The surface this nanobody covered on its target, a protein adenylyltransferase from Methanomicrobiales, ran from a helix bearing an exposed tryptophan and two valines across to the edge of a beta sheet. Acidic and basic side chains bordered this nonpolar ground.

The target sequence: MSPHAHKECNALSLASFLQILSTALPDLQKRFKVREIGIVGSYARGEETAESDIDILVDFSEPIGWEVVDLKEHLEDLLSHKVDLILKGGITNRPRLFQAMTRDVVYVEA

The starting nanobody: QVQLVESGGGLVQAGGSLRLSCAASGSVSNILVMGWYRQAPGKQRELVAAIFNYGELRYADSVKGRFTLSRDNAKNTVYLQMNSLKPEDTAVYYCNVIQDMNYWGQGTQVTVSS

This is the structural model for those sequences.
Amino acid sequence: MSPHAHKECNALSLASFLQILSTALPDLQKRFKVREIGIVGSYARGEETAESDIDILVDFSEPIGWEVVDLKEHLEDLLSHKVDLILKGGITNRPRLFQAMTRDVVYVEA
Amino acid sequence: QVQLVESGGGLVQAGGSLRLSCAASGSVSNILVMGWYRQAPGKQRELVAAIFNYGELRYADSVKGRFTLSRDNAKNTVYLQMNSLKPEDTAVYYCNVIQDMNYWGQGTQVTVSS
Repeated sequence: MSPHAHKECNALSLASFLQILSTALPDLQKRFKVREIGIVGSYARGEETAESDIDILVDFSEPIGWEVVDLKEHLEDLLSHKVDLILKGGITNRPRLFQAMTRDVVYVEA
Repeated sequence: QVQLVESGGGLVQAGGSLRLSCAASGSVSNILVMGWYRQAPGKQRELVAAIFNYGELRYADSVKGRFTLSRDNAKNTVYLQMNSLKPEDTAVYYCNVIQDMNYWGQGTQVTVSS
């Protein structure tokens, strides 16, 4: 694979994931109490490998239960890729991590 | 950083049993979910069993009645007792903890021979 073709595939992957999530956002909000969702980590920075999980930063509109597991599994099906969730409410008391994650996040827009 | 140490995998004949363990250490605080996923070659990673912080258990339909998850809260450790193993249970089993984010163990191979 040429370097140019590889670079274009990475950009299309992020744009493709964002488009899928944008289309699904009303369902994610209704079924899984999602308030805000975005892509972070290697996919957001264009540094992913073929084995990279998609890191997804999520904030919930209500206290959650099993939705954290159900959302993860739903997103893996939707994106056909391994997903790791980062809970925004869970990192607010870790200022350096919070700043790093929110600095690089590419939020999904409805 | 939360570190997960897994043990207990291996090779077993169909109908046999194995017990996996996973201990969480490091920056452990309020763990929401502990459990096990598995991934067979060419398949997507799937949830096997998990326990939510109130003690509520969930199992994949394919393992219900054969696998039992238990947790030692004082040690932040979960155990997966796998009975009546079948060849289709062959996979790498990954410990998973959801706290502020997902943490994963290195994986332990379970191989069930017919």

All structures and outcomes here came from computer predictions of the complex, and none was measured. Residues are numbered sequentially along each chain, not by an antibody scheme. Each design was compared with the current lead, initially the starting nanobody.

The first design made the swap Ile98Trp in the binder's CDR3, where isoleucine rested against target Val68. The predicted effect was strongly negative. No reliable binding pose emerged, perhaps because the bulky indole could not fit where the smaller branched side chain had.

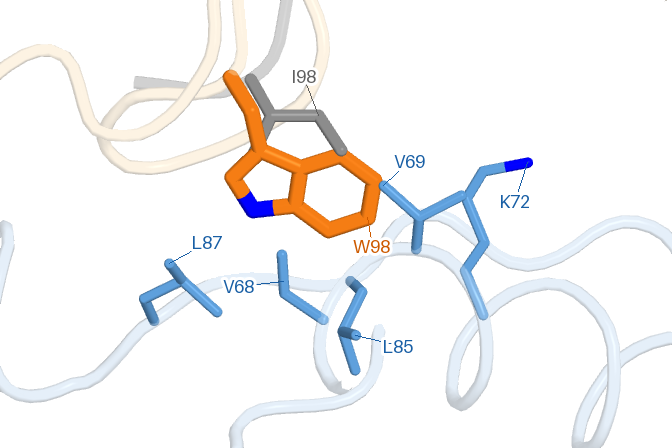
Ile98Trp near target Val68, Val69 and Leu87, with the old side chain gray, the new one orange and target residues blue. Each close-up shows one of several predicted models, with close polar atoms joined by dashes; only those that persist from model to model count as bonds in the text.

Next door, Gln99Lys replaced a glutamine that only grazed target Leu87 and Arg94. Predicted affinity was essentially unchanged, and the swap was not kept. Lysine still brushed Leu87, suggesting a peripheral position with room for a new charge.

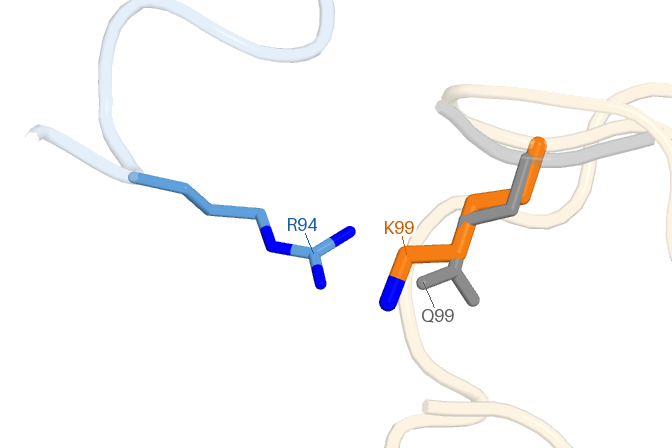
Gln99Lys beside target Arg94.

In CDR2, Phe52Trp enlarged a ring that lay on target Gly65 and Trp66 at the start of the helix. Computed binding went down sharply. The complex could not be modelled with confidence, and a plausible cause was too little room for a double ring so near the target's backbone.

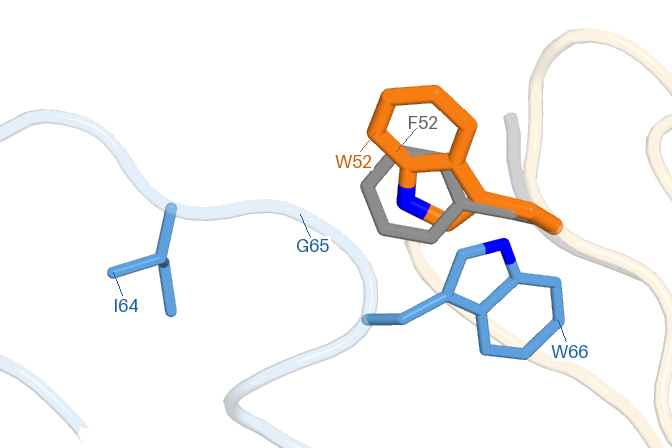
Phe52Trp with target Ile64, Gly65 and Trp66.

Val33Trp altered the CDR1 valine that leaned on target Val69. This was computed to be highly unfavorable. With no dependable pose to inspect, the simplest inference was that tryptophan overfilled a close fit between two small hydrocarbon side chains.

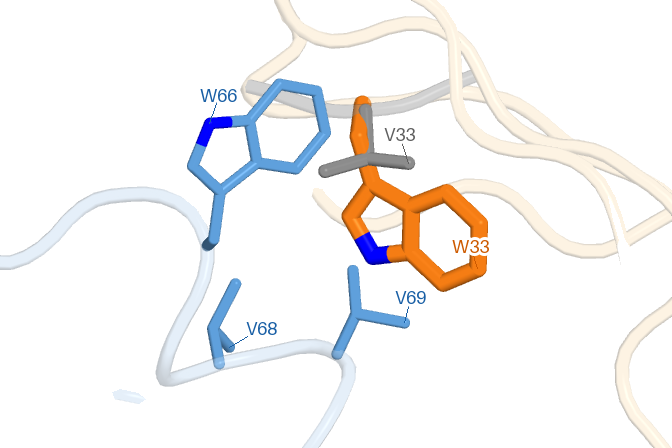
Val33Trp with target Trp66, Val68 and Val69.

Tyr103Arg changed a CDR3 tyrosine that made only glancing contact with target Arg94. Predicted affinity was much lower, and the binder's placement became uncertain. So faint a contact did not explain the loss, although repulsion between the arginines or a disturbed loop might have contributed.

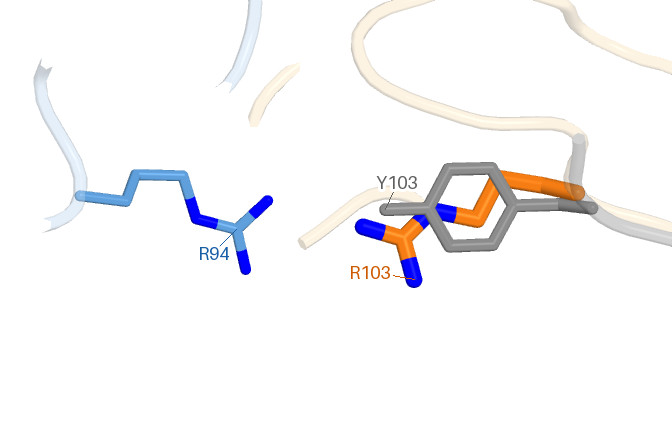
Tyr103Arg beside target Arg94.

Asn102Leu, also in CDR3, replaced an asparagine that touched target Lys72 and Asp84 and hydrogen-bonded to the backbone of Leu85 through both its main chain and its side chain. The swap was expected to hurt, and it yielded no trustworthy pose. Leucine is similar in size but has no polar group, which probably suited these charged surroundings poorly.

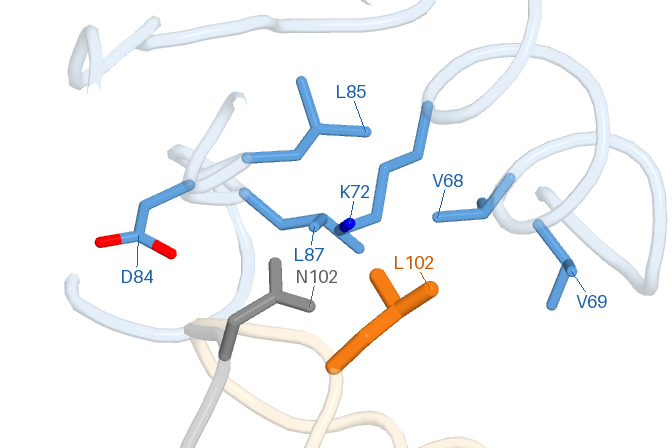
Asn102Leu with target Lys72, Asp84 and Leu85.

Arg58Lys exchanged one basic residue for another in CDR2, where arginine lay against target Trp66 and formed a salt bridge with Asp70. The predicted effect was negative and large, with no well-defined complex. Charge alone seemed insufficient: lysine lacks the flat guanidinium group that can lie against a ring while bonding to a carboxylate.

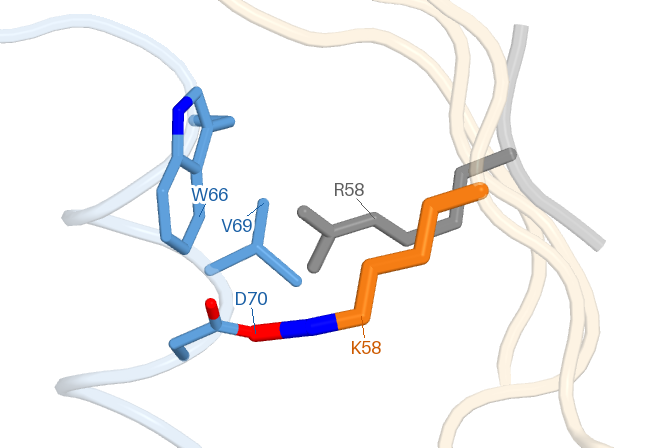
Arg58Lys with target Trp66, Val69 and Asp70.

Ala50Phe put a ring in place of a CDR2 methyl group that touched target Trp66. Computed binding fell steeply. No convincing pose was found, possibly because the phenyl ring claimed space that the target's tryptophan needed.

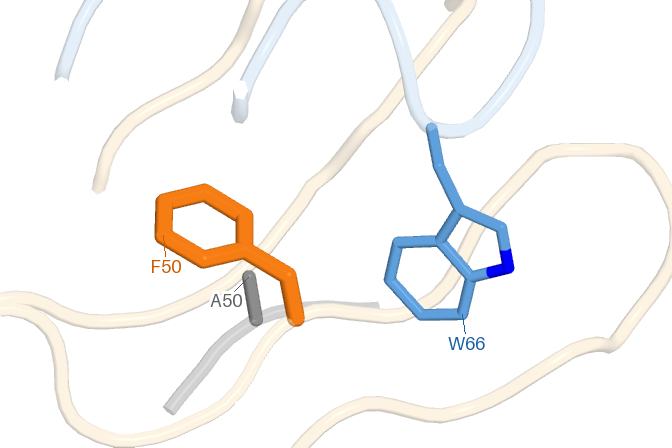
Ala50Phe beside target Trp66.

Back in CDR1, Leu32Met changed a leucine that scarcely reached target Leu87. Predicted affinity was lower, and the pose was no longer dependable. The contacts offered little explanation, though the branched leucine may have helped shape its own loop.

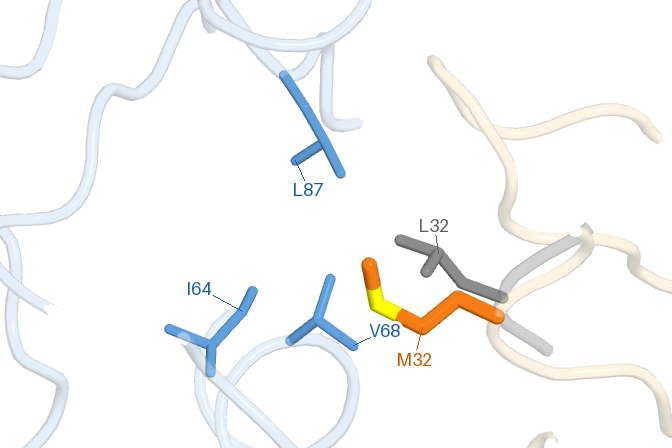
Leu32Met with target Ile64, Val68 and Leu87.

Phe52Asn traded the CDR2 ring on target Gly65 and Trp66 for a short, polar amide. The predicted effect was strongly positive, and this design became the current lead. Asn52 retained contact with Trp66, while binder Val33 now also reached Trp66 and binder Tyr54 settled on Gly65. In the framework, Gln39 lost its hydrogen bond to target Lys82, and Arg45 lost its contact with Lys82 and its salt bridge to Glu76. Apparently the binder had shifted, and a closer fit of its loops around the start of the helix outweighed those losses.

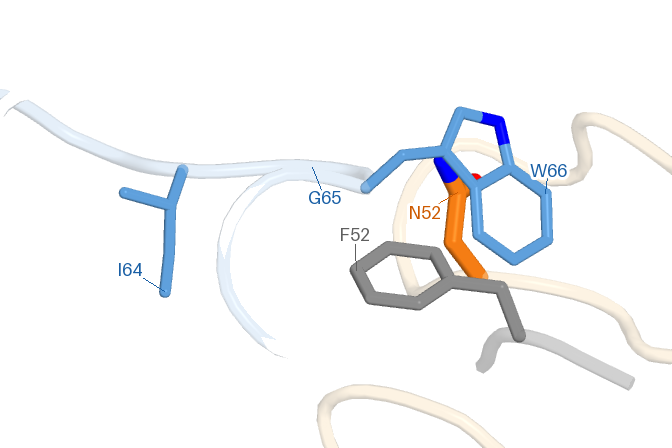
Phe52Asn with target Ile64, Gly65 and Trp66.

With Asn52 in place, Arg58Tyr replaced the arginine bridging target Trp66 and Asp70. The swap was computed to be very unfavorable. Tyrosine still lay against Trp66, but the salt bridge was gone. Since lysine had offered charge without a flat face, and tyrosine a flat face without charge, the position probably needed both.

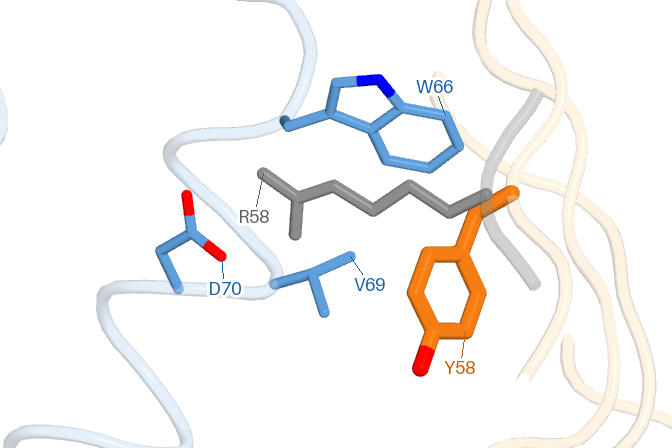
Arg58Tyr with target Trp66, Val69 and Asp70.

Val33Gln changed the valine that by now touched both target Trp66 and Val69. Predicted affinity dropped a long way. Glutamine kept the Val69 contact but lost Trp66. Taken with the tryptophan result, this suggested that the spot suited a compact, nonpolar side chain.

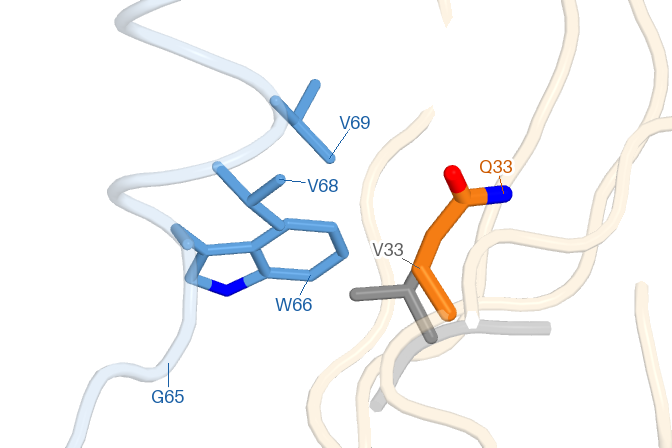
Val33Gln with target Trp66, Val68 and Val69.

Asn52Lys placed a long, positively charged side chain where asparagine met target Trp66. It was expected to hurt badly, and no credible pose remained. Like the aromatic rings, lysine may have been too large here, and its charge could have been costly to bury.

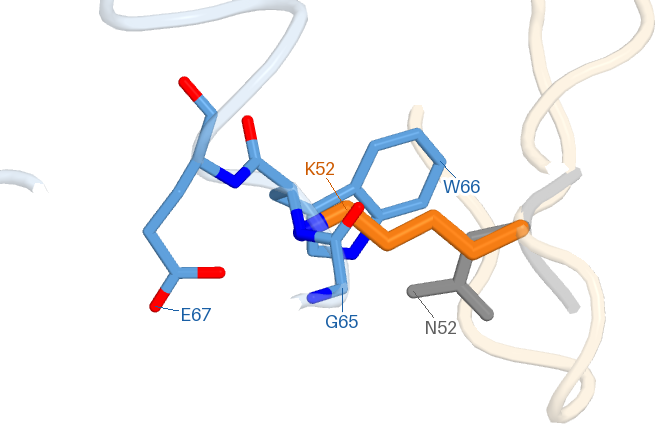
Asn52Lys, laid onto the earlier design's pose, with target Gly65, Trp66 and Glu67.

In CDR3, Met101Arg replaced a binder methionine that, in the current lead, only skimmed target Leu85, Ile86, Arg94 and Leu97. Computed binding went up, and the swap joined Phe52Asn in the current lead. Arginine packed against Ile86 and formed a salt bridge with Asp84. Its long stem and charged tip likely suited a strand presenting hydrocarbon and carboxylate close together.

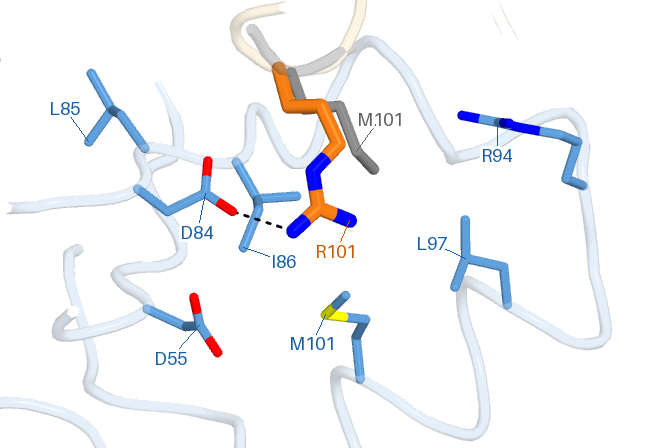
Met101Arg in the binder, with target Asp55, Asp84, Ile86 and Leu97.

Asn102Glu changed an asparagine whose remaining contact in this pose was with target Lys72. The predicted effect was neutral, so asparagine stayed. Glutamate kept that contact and added a salt bridge to Lys72, while binder Tyr54 picked up target Ile64. The cost of stripping water from the charges may have cancelled the attraction.

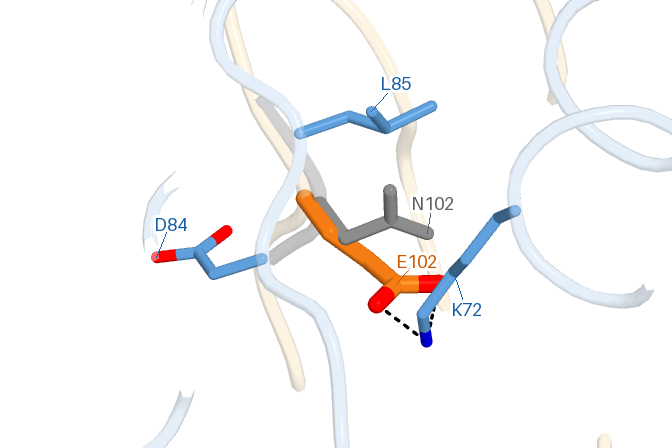
Asn102Glu with target Lys72, Asp84 and Leu85.

Arg101Phe substituted a ring for the arginine that engaged target Asp84 and Ile86. This was computed to be unfavorable. Phenylalanine packed against Ile86, Leu97 and the target's own Met101, but could not form the salt bridge. With arginine ahead of both methionine and phenylalanine, pairing with Asp84 appeared to be worth more than additional nonpolar contact.

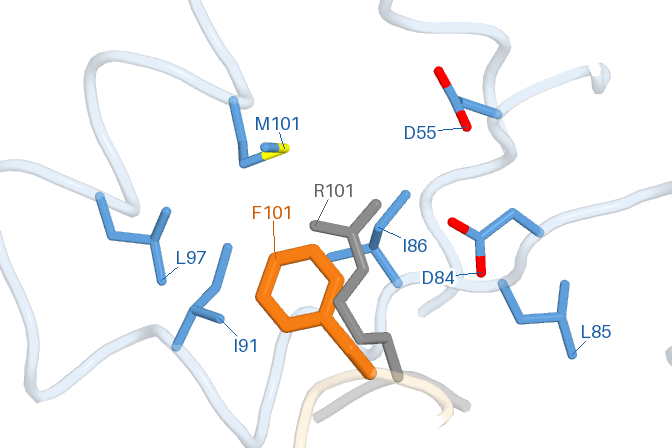
Arg101Phe in the binder, with target Asp84, Ile86, Leu97 and Met101.

Asn52Val exchanged the amide beside target Trp66 for a small, branched hydrocarbon. Predicted affinity was far lower. Valine touched Gly65 and Trp66, as phenylalanine had, while binder Val33 lost Trp66, binder Tyr54 lost Gly65, and framework Arg45 came near the like-charged target Lys82. Small size was evidently not enough; asparagine's polarity or shape may have allowed its neighbors to reach the target.

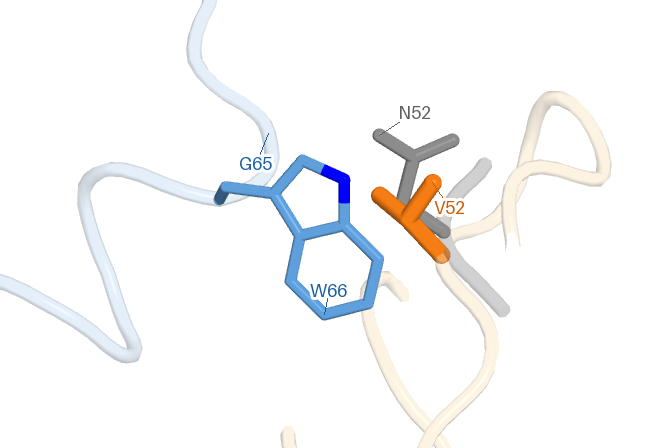
Asn52Val with target Gly65 and Trp66.

Ile51Val shortened a CDR2 residue with only marginal contact to target Trp66. Computed binding held about level, and the swap was not adopted. Valine grazed Trp66 in the same way, so the missing carbon probably mattered little to the interface.

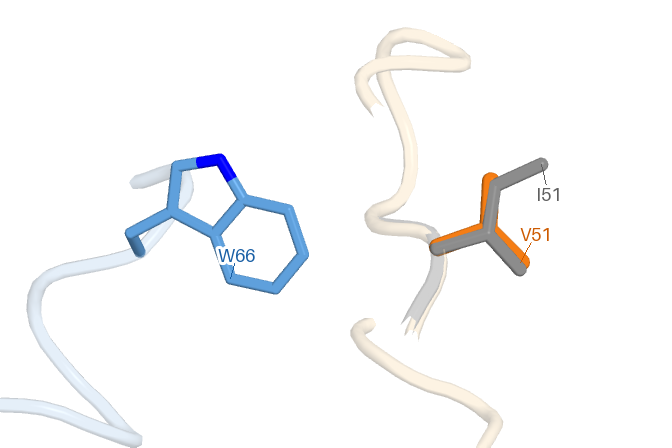
Ile51Val beside target Trp66.

The best design overall carried Phe52Asn/Met101Arg. Its interface was modelled with confidence, and its predicted affinity was much higher than that of the starting nanobody.

Its sequence: QVQLVESGGGLVQAGGSLRLSCAASGSVSNILVMGWYRQAPGKQRELVAAINNYGELRYADSVKGRFTLSRDNAKNTVYLQMNSLKPEDTAVYYCNVIQDRNYWGQGTQVTVSS

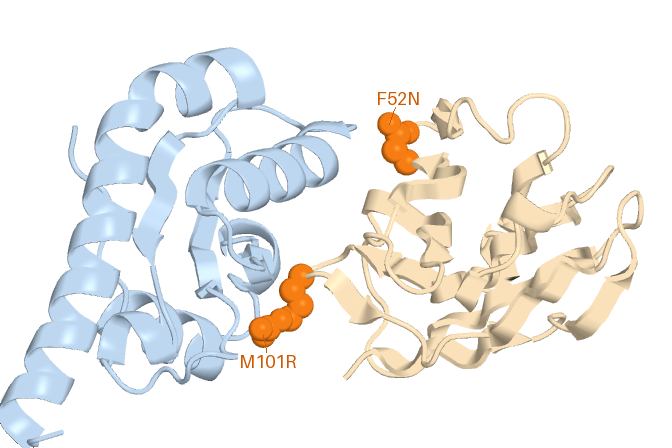
The whole final complex, with the target pale blue, the binder pale orange and the side chains that differ from the start as orange spheres.

The predictions favored a binder that fitted closely around target Trp66 and the neighboring valines. That meant compact, nonpolar Val33 and Ala50, short, polar Asn52, and Ile98 against target Val68. Binder Arg58 lay on Trp66 while pairing with Asp70, a job neither lysine nor tyrosine matched. Binder Tyr54 on Gly65 and Glu56, hydrogen-bonded to Trp66, completed this patch, though neither was varied.

Along the sheet edge, the predictions favored arginine at binder position 101, reaching target Asp84 and Ile86. Binder Asp100, also never varied, made a backbone hydrogen bond with Leu87 and a salt bridge with Arg94. Position 102 accepted polar asparagine or glutamate beside target Lys72, and positions 51 and 99 tolerated the modest swaps tried.

The changes the predictions argued against were bulky aromatics at binder positions 33, 50, 52 and 98, glutamine at 33, lysine or valine at 52, leucine at 102 and loss of either arginine, at 58 or 101. They also favored leaving binder Leu32 and Tyr103 alone, despite how little either touched the target.